Designing a minibinder against Sulfurovum LolA

How does a small helical protein grip a surface where oily and charged side chains lie side by side? That is the problem posed by this site on LolA, the outer membrane lipoprotein carrier protein of an unclassified Sulfurovum. Covering hydrophobic groups is generally favorable, but covering a charge without supplying a partner is costly.

The target sequence: MKKTLFILSLTIISLCSQTVNFKETKFVEALELYTYRDGNVSYDDVKTIVRYRDGKTITKVDNNLTVHGDDNELLTTINLNEKPEVALYFRLTKALFSKNFESLKENFKIEKRDKKYQFEPTDDTKEVVSNIELSLKADESVDFFIINFTNRDTIKIEAK

The starting binder, 63 residues long: MYTLEELKEMLKRAKIRYEWAKVEKNNGVWAQADPDVHQLYIEGIPWLKRRIASLKKQIKELE

Predicted structure:
């Protein structure tokens, strides 16, 4: 009886909205160009919201991704069932920010050296991701991670 | 100053990037989901085309 209540309490704590401030650096290999943006991301069980400093937002609910401009105008909608690599990206970033590395062991071989982690895909994930690098700060919070894609695009996320 | 061999390699890479960028503009994850990335393709594809033309001219002048 009391153990069941404790489990519900942990679930409630896990469901609390988390907001992480970040700096994003994207490299677009085909163009040899970088983008740099600041923003924050909020997670709960149902919704992910990415808010950029310039006012753009990306909202993920279930399998739908919507992008809104700075005046809250709808710019695009993506069905994630049709774009599995975008769905993978959002799953990876959530797991990396939360240090839920256990959820990634079925797709990646994970090597740790001190406060640095290397993730190497072991299944069909290698068709999209070449590897992931993650670094922790001294207090064990996430410092940054880098996702290297097979098309040689990269994204670096630095937690602020 | 580039040698003929260097210019030919640069041209090969620029052609590959040009064809790749045209595909990614309409099919790439970020080009579709990120308007700022989409704009980079709109501007970058014409730049690659001009670079290819310039490299072809330089090669012809050395041959």
């Amino acid at each position: 009886m009391k153990k069941t209540l404790f489990i519900l309490s942990l679930t409630i704590i896990s469901l609390c909205s988390q907001t992480v401030n970040f700096k994003e650096t994207k490299f677009v290999e085909a163009l040899e160009l970088y983008t740099y943006r600041d923003g924050n991301v909020s997670y709960d069980d149902v919704k992910t919201i990415v808010r950029y400093r310039d006012g753009k937002t990306i909202t993920k609910v279930d399998n739908n991704l919507t992008v809104h401009g700075d005046d809250n105008e709808l710019l695009t909608t993506i069905n994630l069932n049709e774009k599995p690599e975008v769905a993978l990206y959002f799953r990876l970033t959530k797991a990396l920010f939360s240090k839920n590395f256990e959820s990634l062991k079925e797709n990646f071989k994970i090597e740790k050296r001190d406060k640095k982690y290397q993730f190497e895909p072991t299944d069909d994930t290698k068709e999209v991701v070449s590897n992931i690098e993650l670094s922790l700060k001294a207090d064990e919070s996430v410092d940054f991670f880098i996702i290297n894609f097979t098309n040689r695009d990269t994204i670096k996320i630095e937690a602020k | 100053m580039y040698t003929l061999e260097e210019l030919k390699e640069m041209l090969k890479r620029a052609k590959i990037r040009y064809e790749w960028a045209k595909v990614e503009k309409n099919n790439g994850v970020w080009a579709q989901a990120d308007p700022d990335v989409h704009q980079l393709y709109i501007e970058g594809i014409p730049w690659l085309k001009r670079r290819i033309a310039s490299l072809k001219k330089q090669i012809k002048e050395l041959e």

All structures and binding outcomes here are computed predictions, and none has been measured. Each trial makes a mutation in the template, the best design so far, and is compared with it.

What does I16→E do in the binder's first helix, where I16 has no steady contact with the target? The score is essentially unchanged, and the template stays. Glutamate finds no partner either, which probably explains why so different a side chain matters so little.

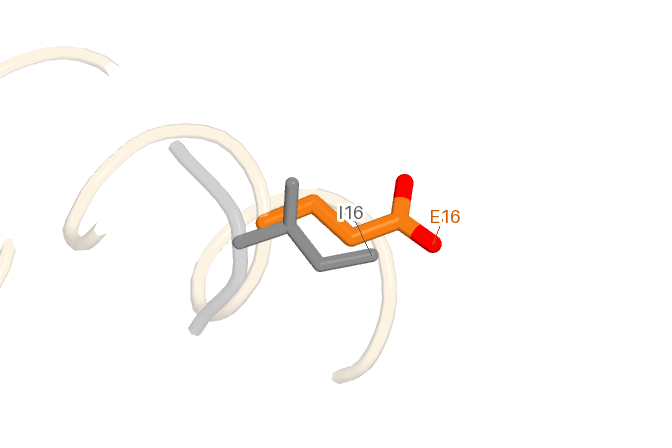
I16→E, with the old side chain gray and the new one orange; target residues, blue in these close-ups, are too distant to be drawn here. In every panel, a dashed line is a polar contact in that particular model; only those that persist from model to model count as bonds in the text.

Binder P35, in the third helix, rests against the target's strand residues K56, V67 and L75. What happens with P35→Y? Predicted binding stays about level, so proline remains. Tyrosine keeps only L75, and binder V29 loses target V86. The larger ring apparently finds nothing extra to grip.

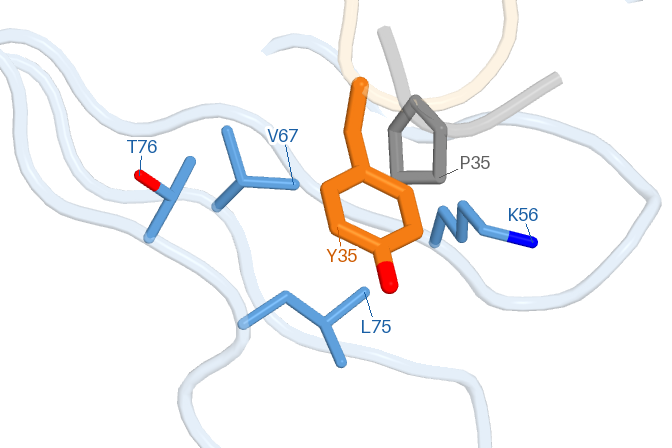
P35→Y beside target K56, V67, L75 and T76.

Further along that helix, L40 lies against target L33 and T35. How does L40→A fare? It ties with the template and is not kept. Alanine only grazes target L31 and L33, while binder R13 gains a salt bridge to target E32 and binder Q32 a hydrogen bond to target E85. Either leucine's packing is worth little or these gains offset its loss.

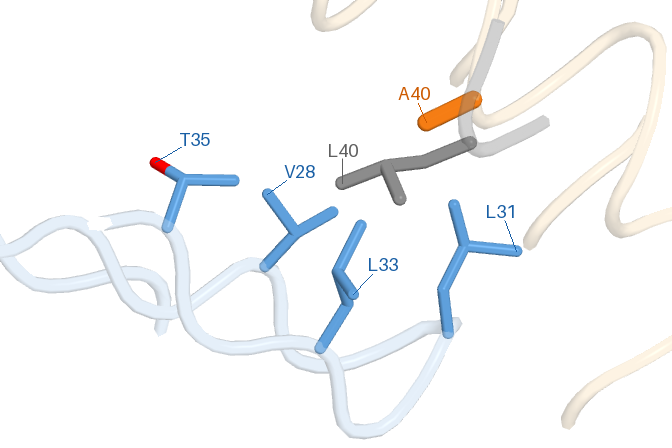
L40→A beside target V28, L31, L33 and T35.

In the second helix, V29 touches the target's helical E85 and V86. What comes of V29→H? There is no appreciable change by the score, and valine stays. Histidine contacts only E85, and binder W20 loses target N151. The position seems to tolerate a more polar side chain without profiting from it.

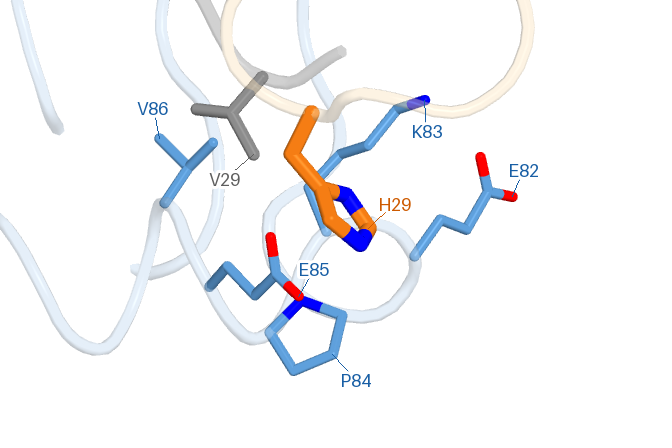
V29→H beside target E82, K83, P84, E85 and V86.

Back in the first helix, R17 forms salt bridges with target E29 and E32, hydrogen-bonds to the backbone of E29 and lies against E32. What follows from R17→E? The mutant is predicted to bind far worse and is discarded. All those interactions disappear, and the new carboxylate sits near that of E32. Attraction has likely become repulsion, although a charge reversal cannot separate the cost of losing arginine from that of adding an acid.

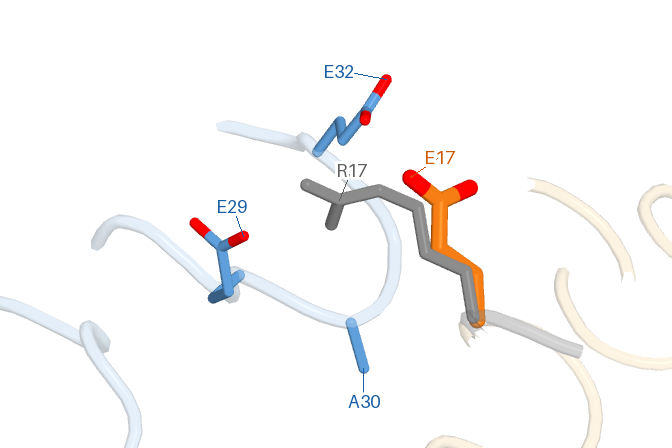
R17→E beside target E29, A30 and E32.

Binder Y41, in the third helix, covers target V28 and L31. What is the effect of Y41→L? The result is inferior by the score, so tyrosine stays. Leucine holds L31 but not V28. Binder V37 picks up V28 and R17 picks up target A30, while P35 loses target L75. Hydrophobicity alone seems insufficient, and the ring's breadth probably lets it span both residues.

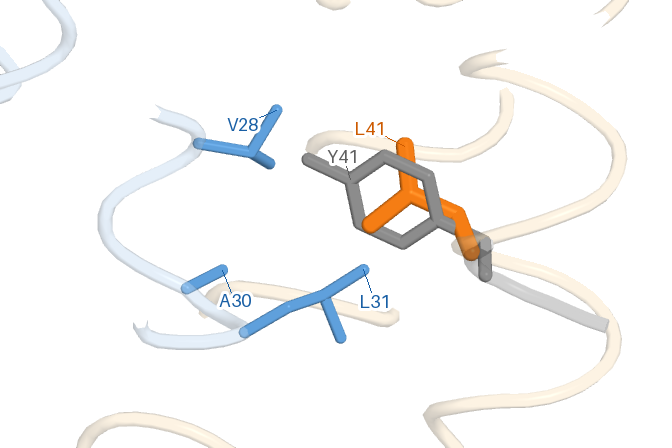
Y41→L beside target V28, A30 and L31.

D34, in the loop before the binder's third helix, pairs with target K26 and R37 but also lies near the like charge of target E24. Where does the balance fall with D34→A? Predicted binding is worse, and the mutation is dropped. Alanine hardly reaches K26, and both salt bridges go. Next door, binder D36 loses its bridge to target K56 and P35 loses target L75, and a few gains elsewhere do not compensate. The aspartate's attractions appear to outweigh its repulsion, and it may also position its neighbors.

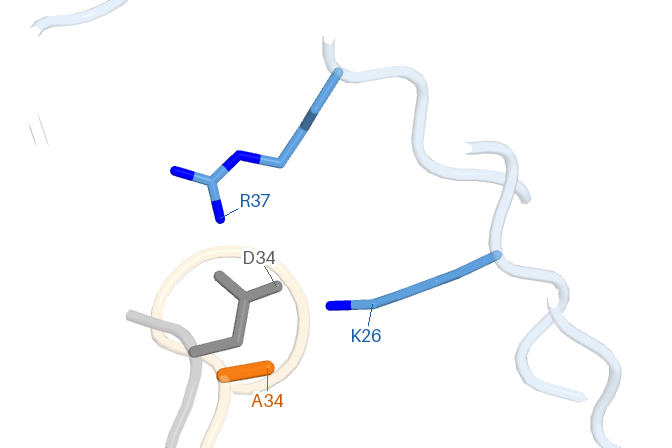
D34→A beside target K26 and R37.

Return to binder Y41 and its contacts with target V28 and L31. What about Y41→R? This design is far inferior by the score and is set aside. No reliable bound arrangement emerges, so there are no new contacts to interpret. A charge is plausibly ill suited to this oily patch, and together with leucine the result suggests a preference for a broad, uncharged side chain.

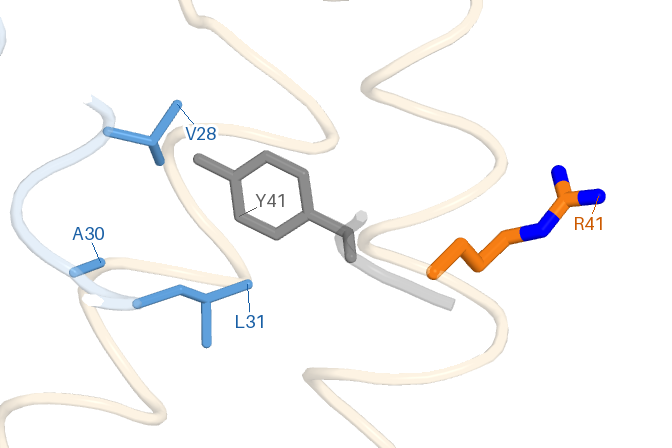
Y41→R beside target V28, A30 and L31.

Binder A33, in the second helix, makes only faint contact with target L65, V67 and I78. What does A33→Y bring? The mutant is predicted to bind far better and becomes the template. Tyrosine nestles among target I58, L65, V86, Y89 and F90, a hydrophobic pocket formed by strands and a helix. Around it, binder V29 trades target V86 for Y89, W30 gains target V28, and Q32 gains V86. The likely explanation is that the ring fills space that alanine left empty, burying aliphatic and aromatic surface together.

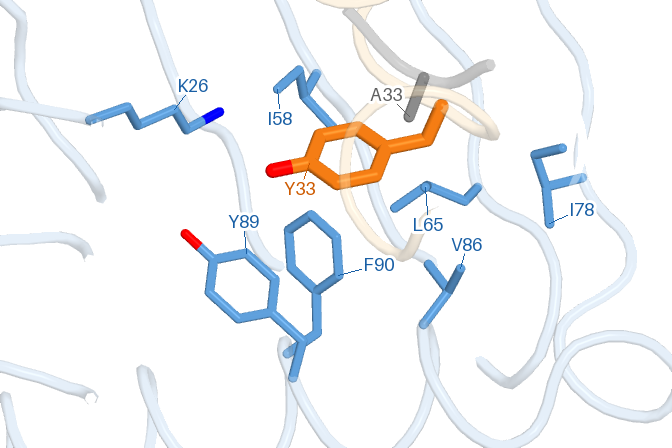
A33→Y beside target K26, I58, L65, I78, V86, Y89 and F90.

Binder A21, in the first helix, just brushes target A30 and L31. How does A21→L compare? It is inferior by the score, and alanine is retained. Leucine does reach L31, but binder Y41 loses its own contact with that residue. The two side chains may compete for the same surface, so the added bulk displaces a useful contact.

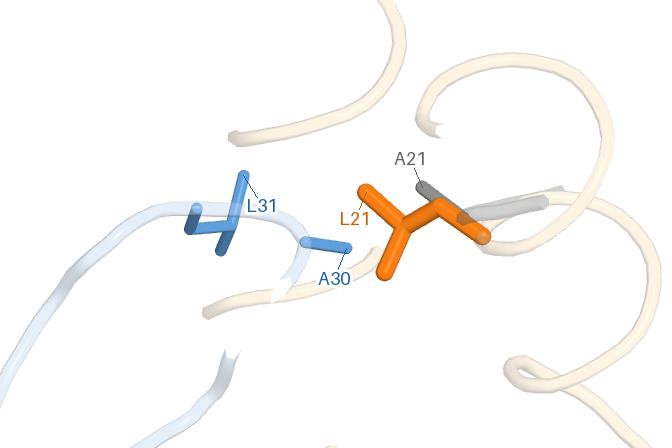
A21→L beside target A30 and L31.

In the current template, binder P35 touches target V67 and L75. What does P35→I change? Very little in predicted binding, so it is not adopted. Isoleucine keeps L75 and exchanges V67 for target K56. Proline, tyrosine and isoleucine all reach L75, and the position seems fairly indifferent to their shapes.

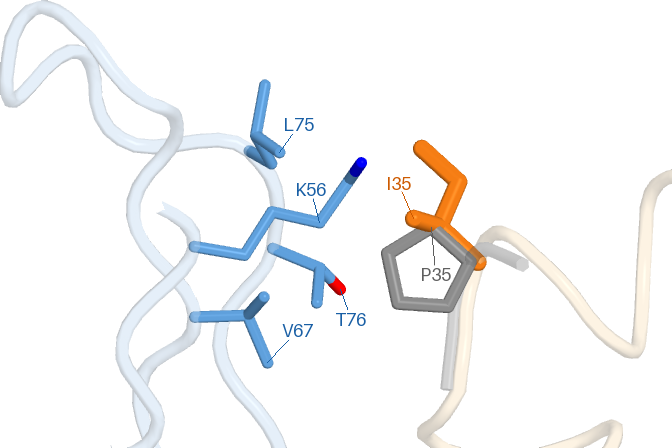
P35→I beside target K56, V67, L75 and T76.

Binder Q32, in the second helix, hydrogen-bonds to target K83 and leans on K83 and V86. What happens with Q32→I? The two designs are about equal by the score, and glutamine stays. Isoleucine gives up the hydrogen bond, keeps both packing partners and adds target I78, with small contact shifts elsewhere. Extra hydrophobic contact may roughly repay the lost polar one.

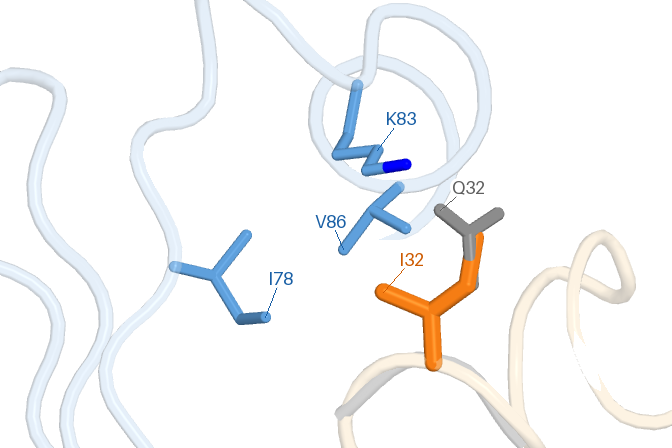
Q32→I beside target I78, K83 and V86.

Binder W30, also in the second helix, spreads across target K26, V28, Y89, F149, D153, T154 and I155. What is the result of W30→F? The design is superior by the score and takes over as the template. Phenylalanine keeps all those partners except V28 and Y89. Binder V29 gains target F149, while Y33 loses target L65. The contacts alone do not explain the improvement, though the smaller ring may fit more comfortably near the tyrosine.

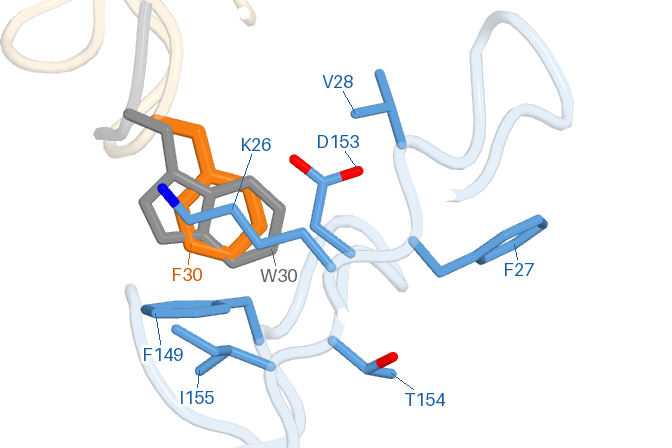
W30→F beside target K26, F27, V28, F149, D153, T154 and I155.

Binder L40 now only skims target V28, L31, L33 and T35. What should we expect of L40→Q? Predicted binding is far worse, and leucine is kept. Glutamine settles against L33, while binder F30 loses target D153 and P35 loses target L75. Since alanine was tolerated, albeit in an earlier template, the loss of leucine is an unlikely explanation by itself. A polar amide facing mostly oily residues may be costly and may shift the binder.

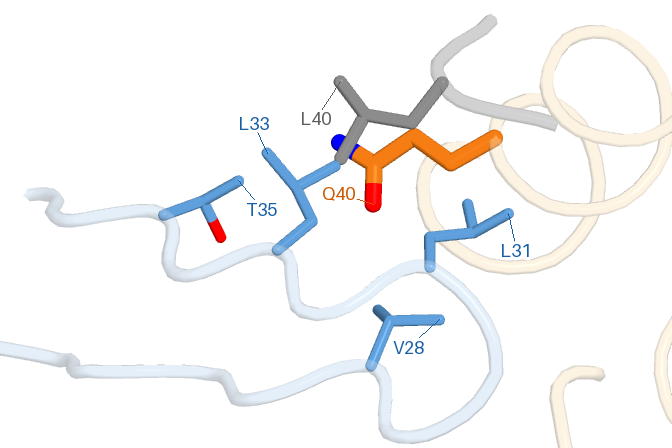
L40→Q beside target V28, L31, L33 and T35.

Binder N26, in the first helix, has no lasting contact with the target. What does N26→Y do? The score hardly moves, and the template stands. Tyrosine makes no steady contact either, although binder L40 gains target T35. An aromatic ring presumably offers little without a surface to meet.

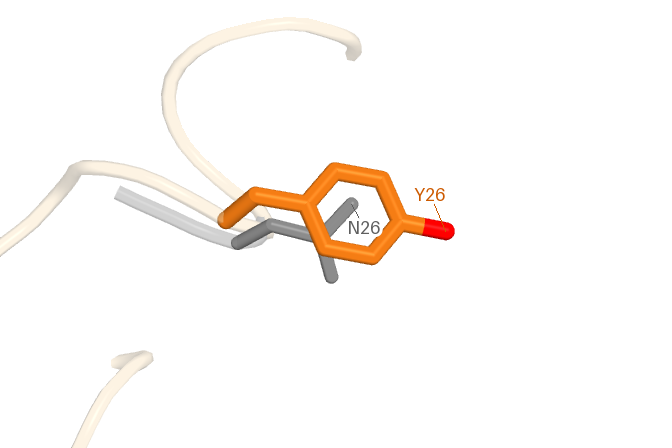
N26→Y, with no target residue near enough to be drawn.

Nearby, binder V23 likewise has no steady target partner. What about V23→E? The mutant is predicted to bind about as well and is not carried forward. Glutamate also stays clear of the target, so its charge probably has little to attract or repel there.

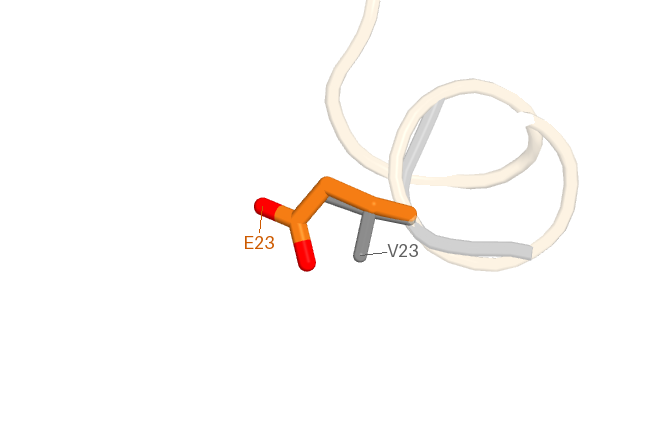
V23→E, with no target residue near enough to be drawn.

Binder V29 now sits against target E85, Y89 and F149. What comes of V29→I? It is level with the template by the score, so valine remains. Isoleucine keeps those partners and adds target V86, and binder Y33 gains a hydrogen bond to target Y89. As with histidine, the position appears permissive, and extra contacts need not mean better predicted binding.

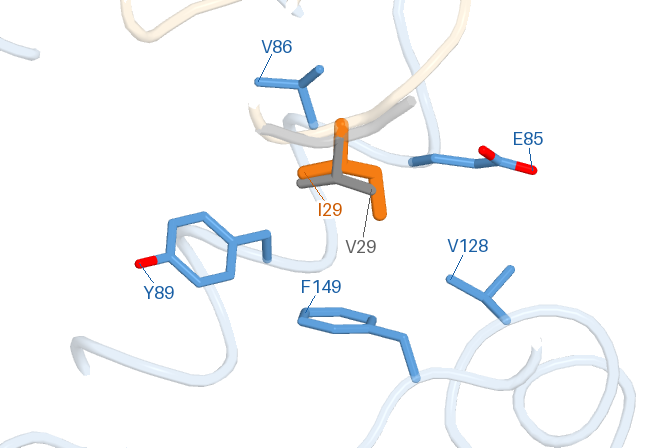
V29→I beside target E85, V86, Y89, V128 and F149.

The best design overall carries A33→Y and W30→F. It is predicted to bind far better than the starting binder, and its interface is modelled with confidence.

Its sequence: MYTLEELKEMLKRAKIRYEWAKVEKNNGVFAQYDPDVHQLYIEGIPWLKRRIASLKKQIKELE

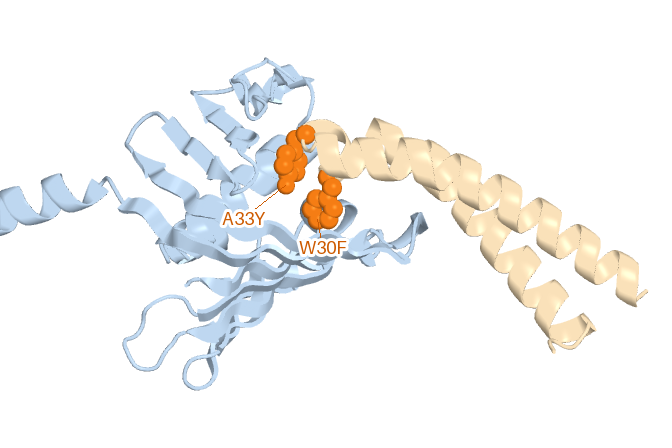
The final complex, with the target pale blue, the binder pale orange and the side chains that differ from the start as orange spheres.

So what does this target want from a binder? The predictions favor well-placed aromatic rings. Binder Y33 fills the pocket of target I58, V86, Y89 and F90 and, in the final model, hydrogen-bonds to target K26. At binder position 30, phenylalanine is preferred to tryptophan against target F149 and I155, while Y41 spans target V28 and L31.

Around these rings, the predictions favor complementary charges: binder R17 against target E29 and E32, and binder D34 against target K26 and R37. Binder D36 also pairs with target R37 and K56, and W20 covers target A30 and N151, but neither was varied. Binder positions 29, 32 and 35 accept the alternatives tried without gain, as do 16, 23 and 26, which make no steady contact.

The predictions argue against an acid at binder position 17, removing the acid at 34, leucine or especially arginine at 41, and a polar amide at 40, where nonpolar side chains are tolerated. Position 21 is best left small, since added bulk seems to help where it fills an empty pocket and to hurt where it crowds an existing contact.